Researcher: How does a small helical binder cover a surface where greasy side chains lie among charged ones? The target is the thiol:disulfide interchange protein of Alcaligenes faecalis.

Target sequence: MKAVINGLVLSLASIGAFAQSLDERLVMATESIDIKEIVQIPIRNLKAVESEGQILYMSDNGRYVLVGQIYDIWTRKTLDTMDQIRLSTTHLSFKDMNMPIEELNTVSVGQGQSKVVAFVDPKCESCHVLIKQAQGMSDDFTFQFVFVPALGEASVNQVKHISCTPDKQGVADAVLKNHVDRLAVPQDCDLKVFNTTLVAADLMGINGVPFIVAPNGEILRGLPNDLKSWLQERG

Starting binder: MDEEIRETKEFLRRHGDDMGDWLTRYIRELLEEAEELIERGDEDSQRKALAILIYLMELMAIVLYYMRRQ

Modelled complex:
């Protein structure tokens, strides 16, 4: 029991830090706007269920059933069909979100016509594997790597360095060699791009890396066994 | 909802130069959508407008959070 609790506490420390950060942001929003009351509803997950020509939204244990529609704030669309719901949960369209990836802390690798977006952290080992694989696919794909400090404070300085350096073409190799600190940076670097990227990642709920978006918009959290095949199927 | 609209406009005026161009456009476009929905006047449009305005308040708090941690 205590060992399981300690293991759960370690997992909850990562999730709990995010949940506490969300609570802190809601408190700040309450000070800025007229929110009368916030009540936490004990729903861990919500499922869309279609039966008898109706779509209902049910909690995992079936206790809570929501009748109505989901309004997707990112795309400003109502989700009226299972196909729309499925697409919204498995795909991202940066165009529909009006999010120009190029205005974020983004470094491109490759020259291919098919574009892949990947949120990465410079110290994340799976992200290093992804970056190295991207270099081997440069004829087929252009990878747009968006650098975020997903591992926390340990990565913040390197992500800032990446956002500041004019030597964008040197970033991928510097990350793979653990030489980010050696990249040239101006003394008067504007952190606007760094800050904007953190906001974008927060809005998208990026809490684990690598976070990959295929050319067709399909999301993959983590690194697959055969990345090239996975991407080629999603075109 | 008038208070949320006013606060969003003031936020853009006060912080727009400190934000990236995308973020300024994103906030402005959401506010315009909310204003259009309010003008339609039906119950469904009013609820969507309120949802957008609440999202904007949270978004602006997130923006301030990251701008102040520098």
């Amino acid at each position: 029991m205590k060992a399981v609790i300690n293991g759960l506490v370690l997992s909850l420390a990562s999730i709990g830090a995010f949940a506490q950060s969300l609570d802190e942001r809601l408190v700040m929003a309450t000070e800025s706007i007229d929110i009368k009351e916030i009540v936490q509803i004990p729903i861990r997950n919500l499922k869309a269920v279609e039966s008898e020509g109706q779509i209902l939204y049910m909690s995992d244990n079936g206790r809570y059933v929501l009748v109505g529609q989901i309004y997707d704030i990112w795309t400003r669309k109502t989700l009226d069909t299972m196909d729309q719901i499925r697409l919204s949960t498995t795909h991202l369209s940066f165009k529909d979100m009006n999010m120009p990836i190029e205005e974020l802390n983004t470094v491109s690798v490759g020259q291919g016509q098919s574009k892949v977006v990947a949120f990465v952290d410079p110290k994340c080992e799976s992200c290093h594997v992804l970056i190295k694989q991207a270099q081997g696919m440069s004829d087929d794909f252009t990878f747009q790597f968006v650098f975020v400090p997903a591992l926390g404070e340990a990565s913040v300085n390197q992500v800032k360095h990446i956002s500041c350096t004019p030597d964008k073409q040197g970033v991928a190799d510097a990350v793979l060699k653990n030489h980010v600190d050696r990249l040239a940076v101006p003394q008067d670097c504007d952190l606007k791009v760094f800050n904007t990227t953190l906001v974008a990642a927060d809005l998208m709920g990026i809490n684990g890396v690598p976070f990959i978006v295929a050319p067709n918009g399909e999301i993959l959290r983590g690194l697959p066994n055969d990345l090239k095949s996975w991407l080629q199927e999603r075109g | 909802m008038d208070e949320e609209i006013r606060e969003t406009k003031e936020f853009l005026r006060r912080h727009g130069d400190d934000m990236g161009d995308w973020l300024t456009r994103y906030i402005r476009e959401l506010l315009e959508e909310a204003e259009e929905l309010i003008e339609r006047g039906d119950e469904d449009s009013q609820r969507k407008a309120l949802a957008i305005l609440i999202y904007l308040m949270e978004l602006m708090a997130i923006v301030l959070y990251y701008m102040r941690r520098q």

Modeller: All structures and binding outcomes here are computed, not measured.

Researcher: Is binding gained or reduced with the binder's alanine 61 to leucine and tyrosine 66 to lysine?

Modeller: Reduced, by prediction. In helix 3, Leu61 loses alanine's contacts with target Met28 and Ala29. Lys66 loses tyrosine's packing against target Leu198 and its hydrogen bond to Asp202. Either loss could matter.

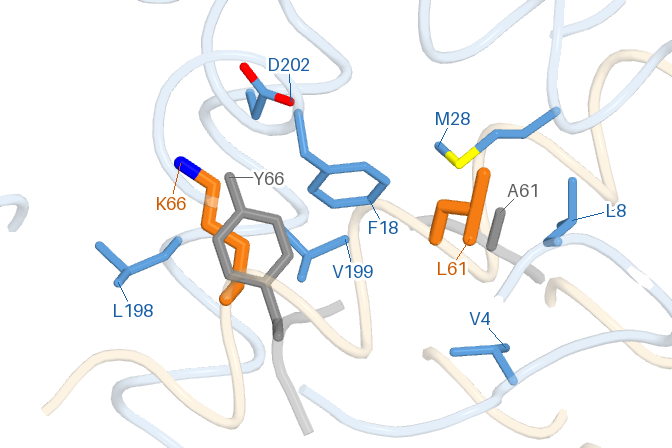
Tyrosine 66 to lysine and alanine 61 to leucine near target Met28, Leu198 and Asp202, with old side chains gray, new ones orange and target residues blue. The close-ups each come from a single predicted structure, whose polar contacts are dashed; the text follows the consensus of the predictions, so the two can differ.

Researcher: Are glutamate 7 to arginine and methionine 67 to arginine an upgrade?

Modeller: More of a predicted sidegrade. Arg7, in helix 1, gains a hydrogen bond to target Ser32, while position 67 still only grazes target Asn195. The starting design stays.

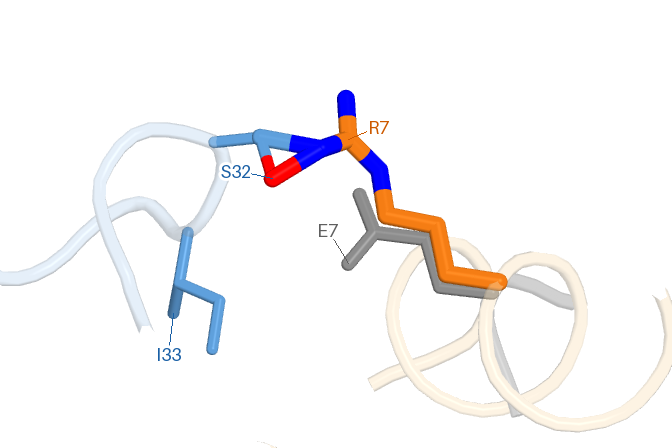
Glutamate 7 to arginine beside target Ser32 and Ile33.

Researcher: Is aspartate 18 to glycine favourable?

Modeller: Neutral, as modelled. Both residues merely brush target Lys192 from helix 1, so the acid seems dispensable.

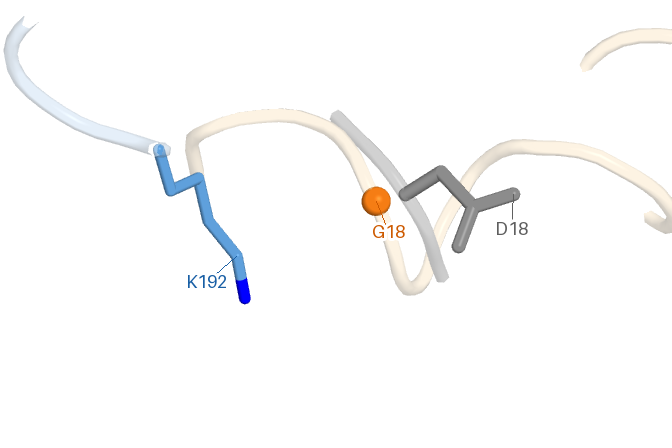
Aspartate 18 to glycine beside target Lys192.

Researcher: Does glutamate 33 to leucine gain or reduce binding?

Modeller: Neither, in the prediction. Both side chains rest against target Arg76 from helix 2, and the glutamate has no salt bridge to lose in this design.

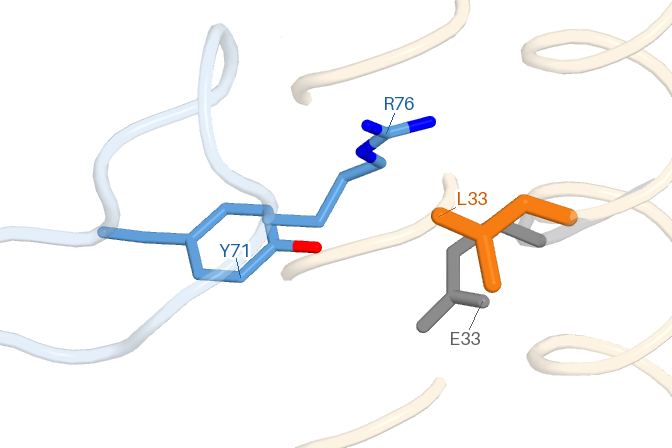
Glutamate 33 to leucine near target Tyr71 and Arg76.

Researcher: Do aspartate 18 to alanine and glutamine 70 to serine upgrade it?

Modeller: No, a computed sidegrade. Ala18 still skims target Lys192, and Ser70, at the binder's tail, trades packing on target Asn195 for a hydrogen bond.

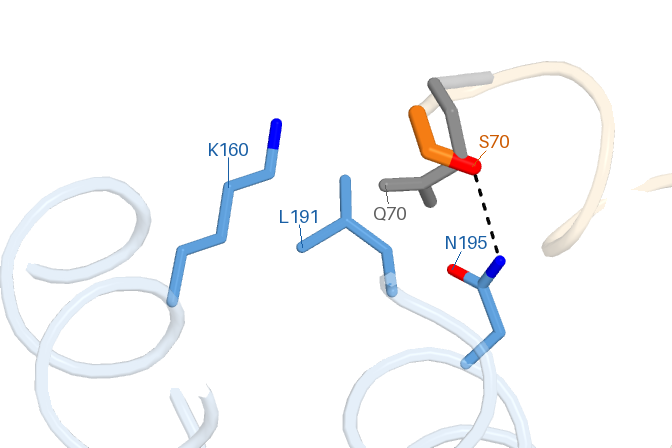
Glutamine 70 to serine near target Leu191 and Asn195, with the old binder overlaid on the new pose.

Researcher: Are glutamate 58 to proline and glutamine 70 to methionine favourable?

Modeller: Unfavourable, by prediction. Pro58 moves closer to target Arg25 and Ala29, and Met70 adds target Leu191 and Phe194. But proline cannot donate a backbone hydrogen bond, so it may strain helix 3.

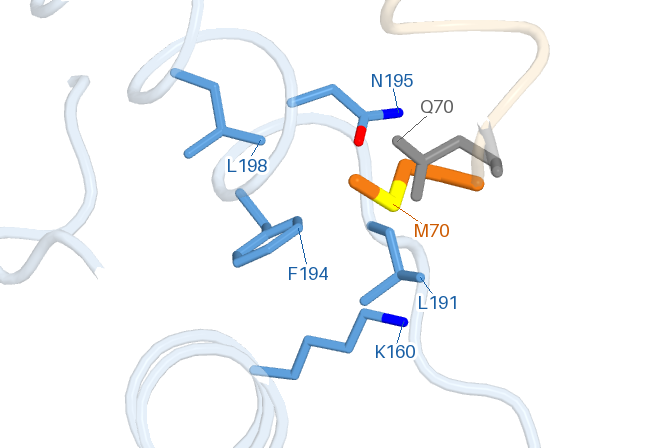
Glutamine 70 to methionine near target Leu191, Phe194 and Asn195.

Researcher: Is binding gained or reduced with alanine 51 to phenylalanine?

Modeller: Predicted binding is gained, making this mutant the best design so far. Alanine hardly reaches target Ile73 from helix 3, whereas the ring lies against target Tyr71, plausibly burying more surface. Binder Trp22 and Tyr26 also engage target Met97, and binder Glu33 forms a salt bridge with target Arg76.

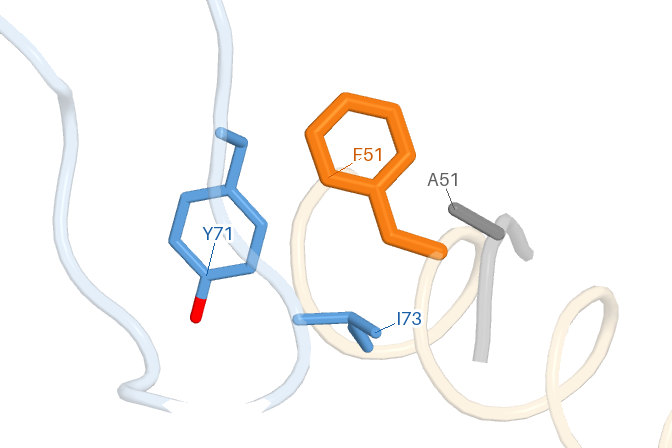
Alanine 51 to phenylalanine beside target Tyr71 and Ile73.

Researcher: Are tyrosine 26 to histidine and leucine 59 to phenylalanine an upgrade on that?

Modeller: A sidegrade, as modelled. His26 loosens helix 2's contact with target Met97, while Phe59 in helix 3 keeps target Leu203 and adds Val199. The binder shifts, parting its Phe51 from target Tyr71. Gains and losses may cancel.

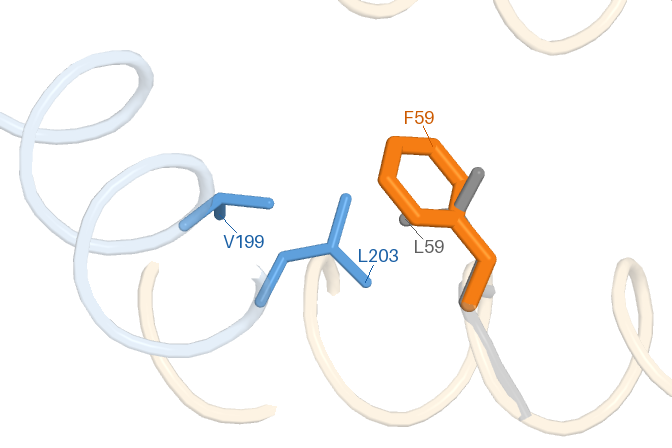
Leucine 59 to phenylalanine near target Val199 and Leu203, with the old binder overlaid on the new pose.

Researcher: Are glutamate 3 to glutamine and arginine 25 to alanine favourable?

Modeller: No, they are predicted to be unfavourable. Position 3 gives up only a faint contact with target Asp34. Ala25 removes helix 2's salt bridge with target Glu103, the likelier cost.

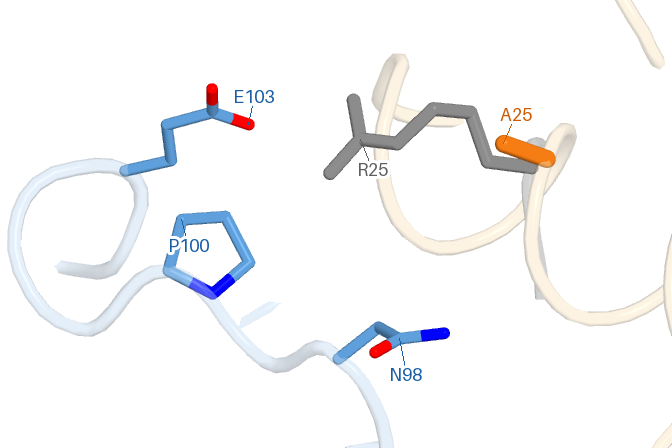
Arginine 25 to alanine near target Asn98, Pro100 and Glu103.

Researcher: Do tyrosine 26 to isoleucine and glutamate 33 to glutamine gain or reduce binding?

Modeller: They reduce predicted binding sharply. Ile26 scarcely reaches target Met97. Uncharged Gln33 hydrogen-bonds to target Tyr71 but forfeits the Arg76 salt bridge. The binder moves, and its Trp22 loses a hydrogen bond to target Met97's backbone.

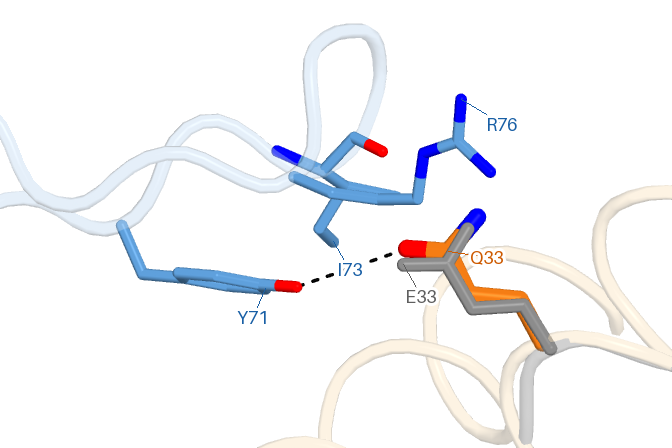
Glutamate 33 to glutamine near target Tyr71 and Arg76, with the old binder overlaid on the new pose.

Researcher: Are methionine 57 to asparagine and glutamine 70 to asparagine an upgrade?

Modeller: Yes, a predicted upgrade, and now the best design so far. Asn57 in helix 3 keeps methionine's contact with target Ile33, while Asn70 lets go of target Asn195. The binder repositions, but the contacts don't explain the gain.

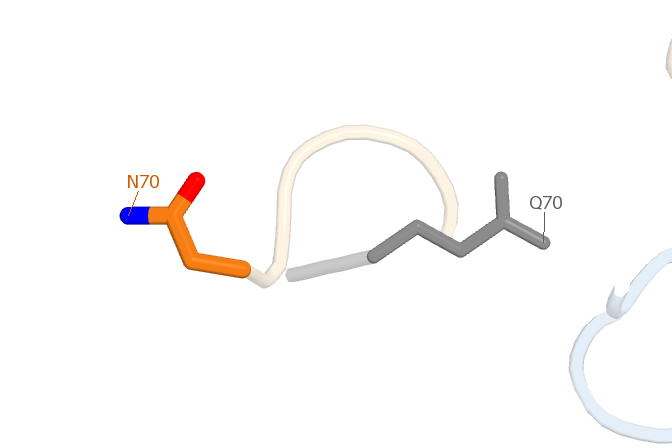
Glutamine 70 to asparagine, with the old binder overlaid on the new pose and no target residue near enough to draw.

Researcher: Are tyrosine 26 to histidine and methionine 67 to tyrosine favourable?

Modeller: Strongly unfavourable, by prediction. His26 again slackens against target Met97. Tyr67 gains a hydrogen bond to target Thr196, but the binder shifts and its Trp22 leaves target Pro100 and Thr196. An earlier His26 mutant holds level, so histidine alone may not be responsible.

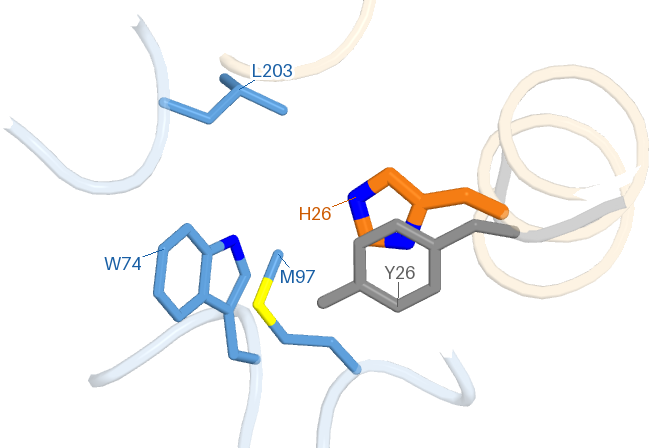
Tyrosine 26 to histidine near target Trp74, Met97 and Leu203.

Researcher: Is binding gained or reduced with phenylalanine 51 to serine and leucine 64 to arginine?

Modeller: Greatly reduced, as computed. Ser51 still meets target Tyr71, but with much less surface to offer. Position 64 has no stable target contact either way, though a charge there might disturb the binder's own helical packing. The binder also sits differently.

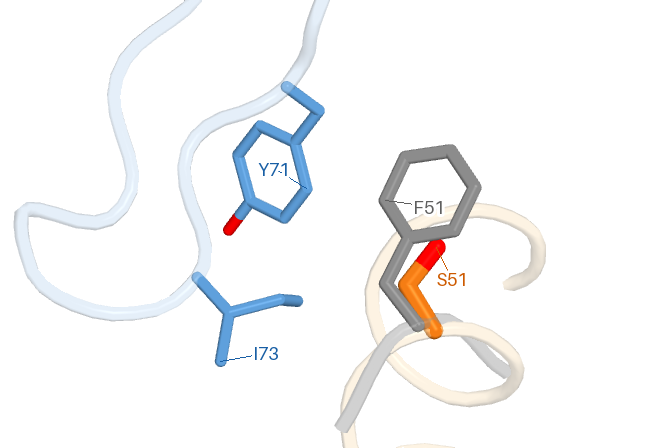
Phenylalanine 51 to serine near target Tyr71 and Ile73, with the old binder overlaid on the new pose.

Researcher: Do tryptophan 22 to alanine and tyrosine 26 to histidine upgrade it?

Modeller: No, a predicted downgrade. Tryptophan spans target Met99, Pro100, Thr196 and Ala200, whereas alanine contacts only Leu104. In the shifted complex, His26 hydrogen-bonds to target Met97's backbone, which apparently cannot replace the large ring.

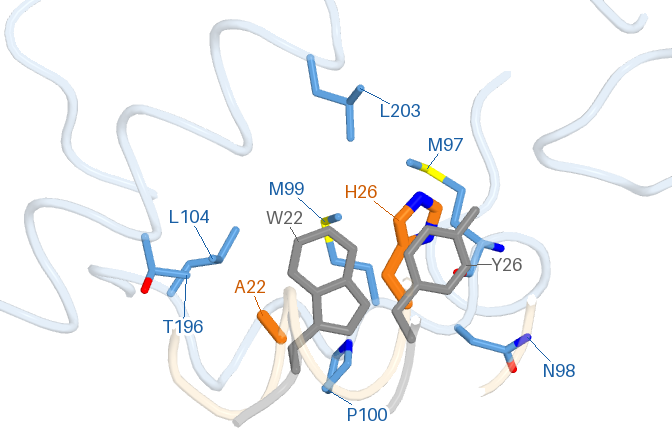
Tryptophan 22 to alanine and tyrosine 26 to histidine near target Met97, Met99, Pro100 and Leu104.

Researcher: Are glutamate 29 to tyrosine and tyrosine 55 to phenylalanine favourable?

Modeller: Unfavourable, as modelled. Tyr29, in helix 2, exchanges a hydrogen bond with target Asn98 for one with Arg76 as the binder moves. Phe55, in helix 3, keeps target Ile73 and Leu203 but, lacking the hydroxyl, loses the hydrogen bond to Trp74. Either substitution could be responsible.

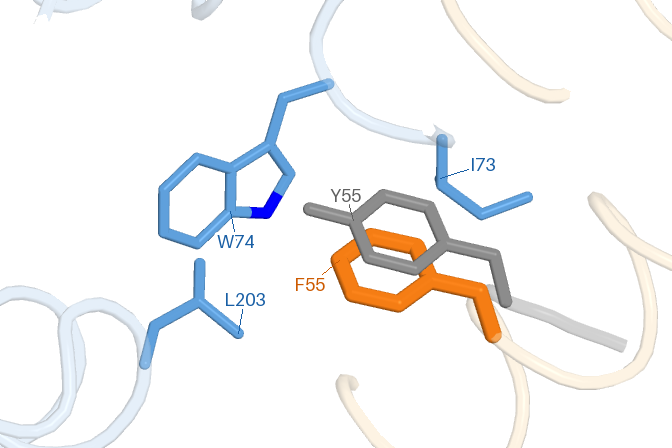
Tyrosine 55 to phenylalanine near target Ile73, Trp74 and Leu203.

Researcher: Do alanine 61 to asparagine and isoleucine 62 to leucine gain or reduce binding?

Modeller: They gain predicted binding, and both are kept. Position 61 now has no lasting target contact with either residue. Leu62 retains target Val199 and Asp202 and adds Leu203, so its shape may fit better, though neither substitution appears alone.

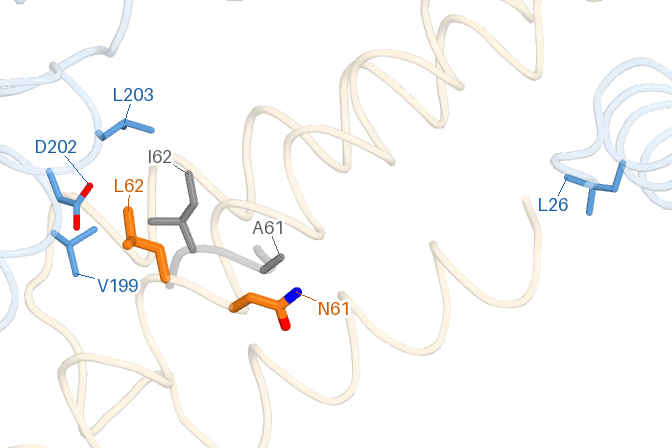
Isoleucine 62 to leucine and alanine 61 to asparagine near target Val199, Asp202 and Leu203.

Researcher: Which design is best overall?

Modeller: That last mutant, carrying Phe51, Asn57, Asn61, Leu62 and Asn70. Its predicted binding is far better than the starting design's, and its interface is modelled with confidence.

Final binder: MDEEIRETKEFLRRHGDDMGDWLTRYIRELLEEAEELIERGDEDSQRKALFILIYLNELMNLVLYYMRRN

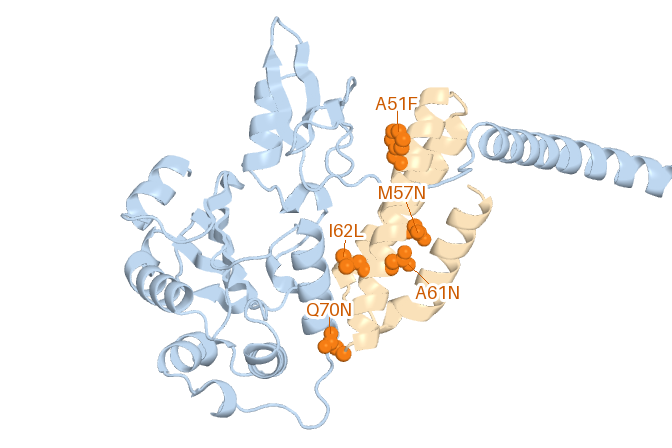
The final complex, with the target pale blue, the binder pale orange and side chains that differ from the start as orange spheres.

Researcher: What does this target want from a binder?

Modeller: The predictions favor aromatic side chains at binder positions 22, against target Met99 and Pro100; 26, against target Met97; and 51, against target Tyr71. They favor hydrophobic residues at 59 and 62 over target Val199 and Leu203, and tyrosines at 55 and 66 that both pack and hydrogen-bond, to target Trp74 and Asp202 respectively. Binder Arg25 and Glu33 complement target Glu103 and Arg76, while position 18 tolerates small residues.

They argue against shrinking the aromatic residues, removing those salt bridges or putting proline in helix 3. Only Phe51's predicted benefit comes from a single substitution, so the other preferences are less certain.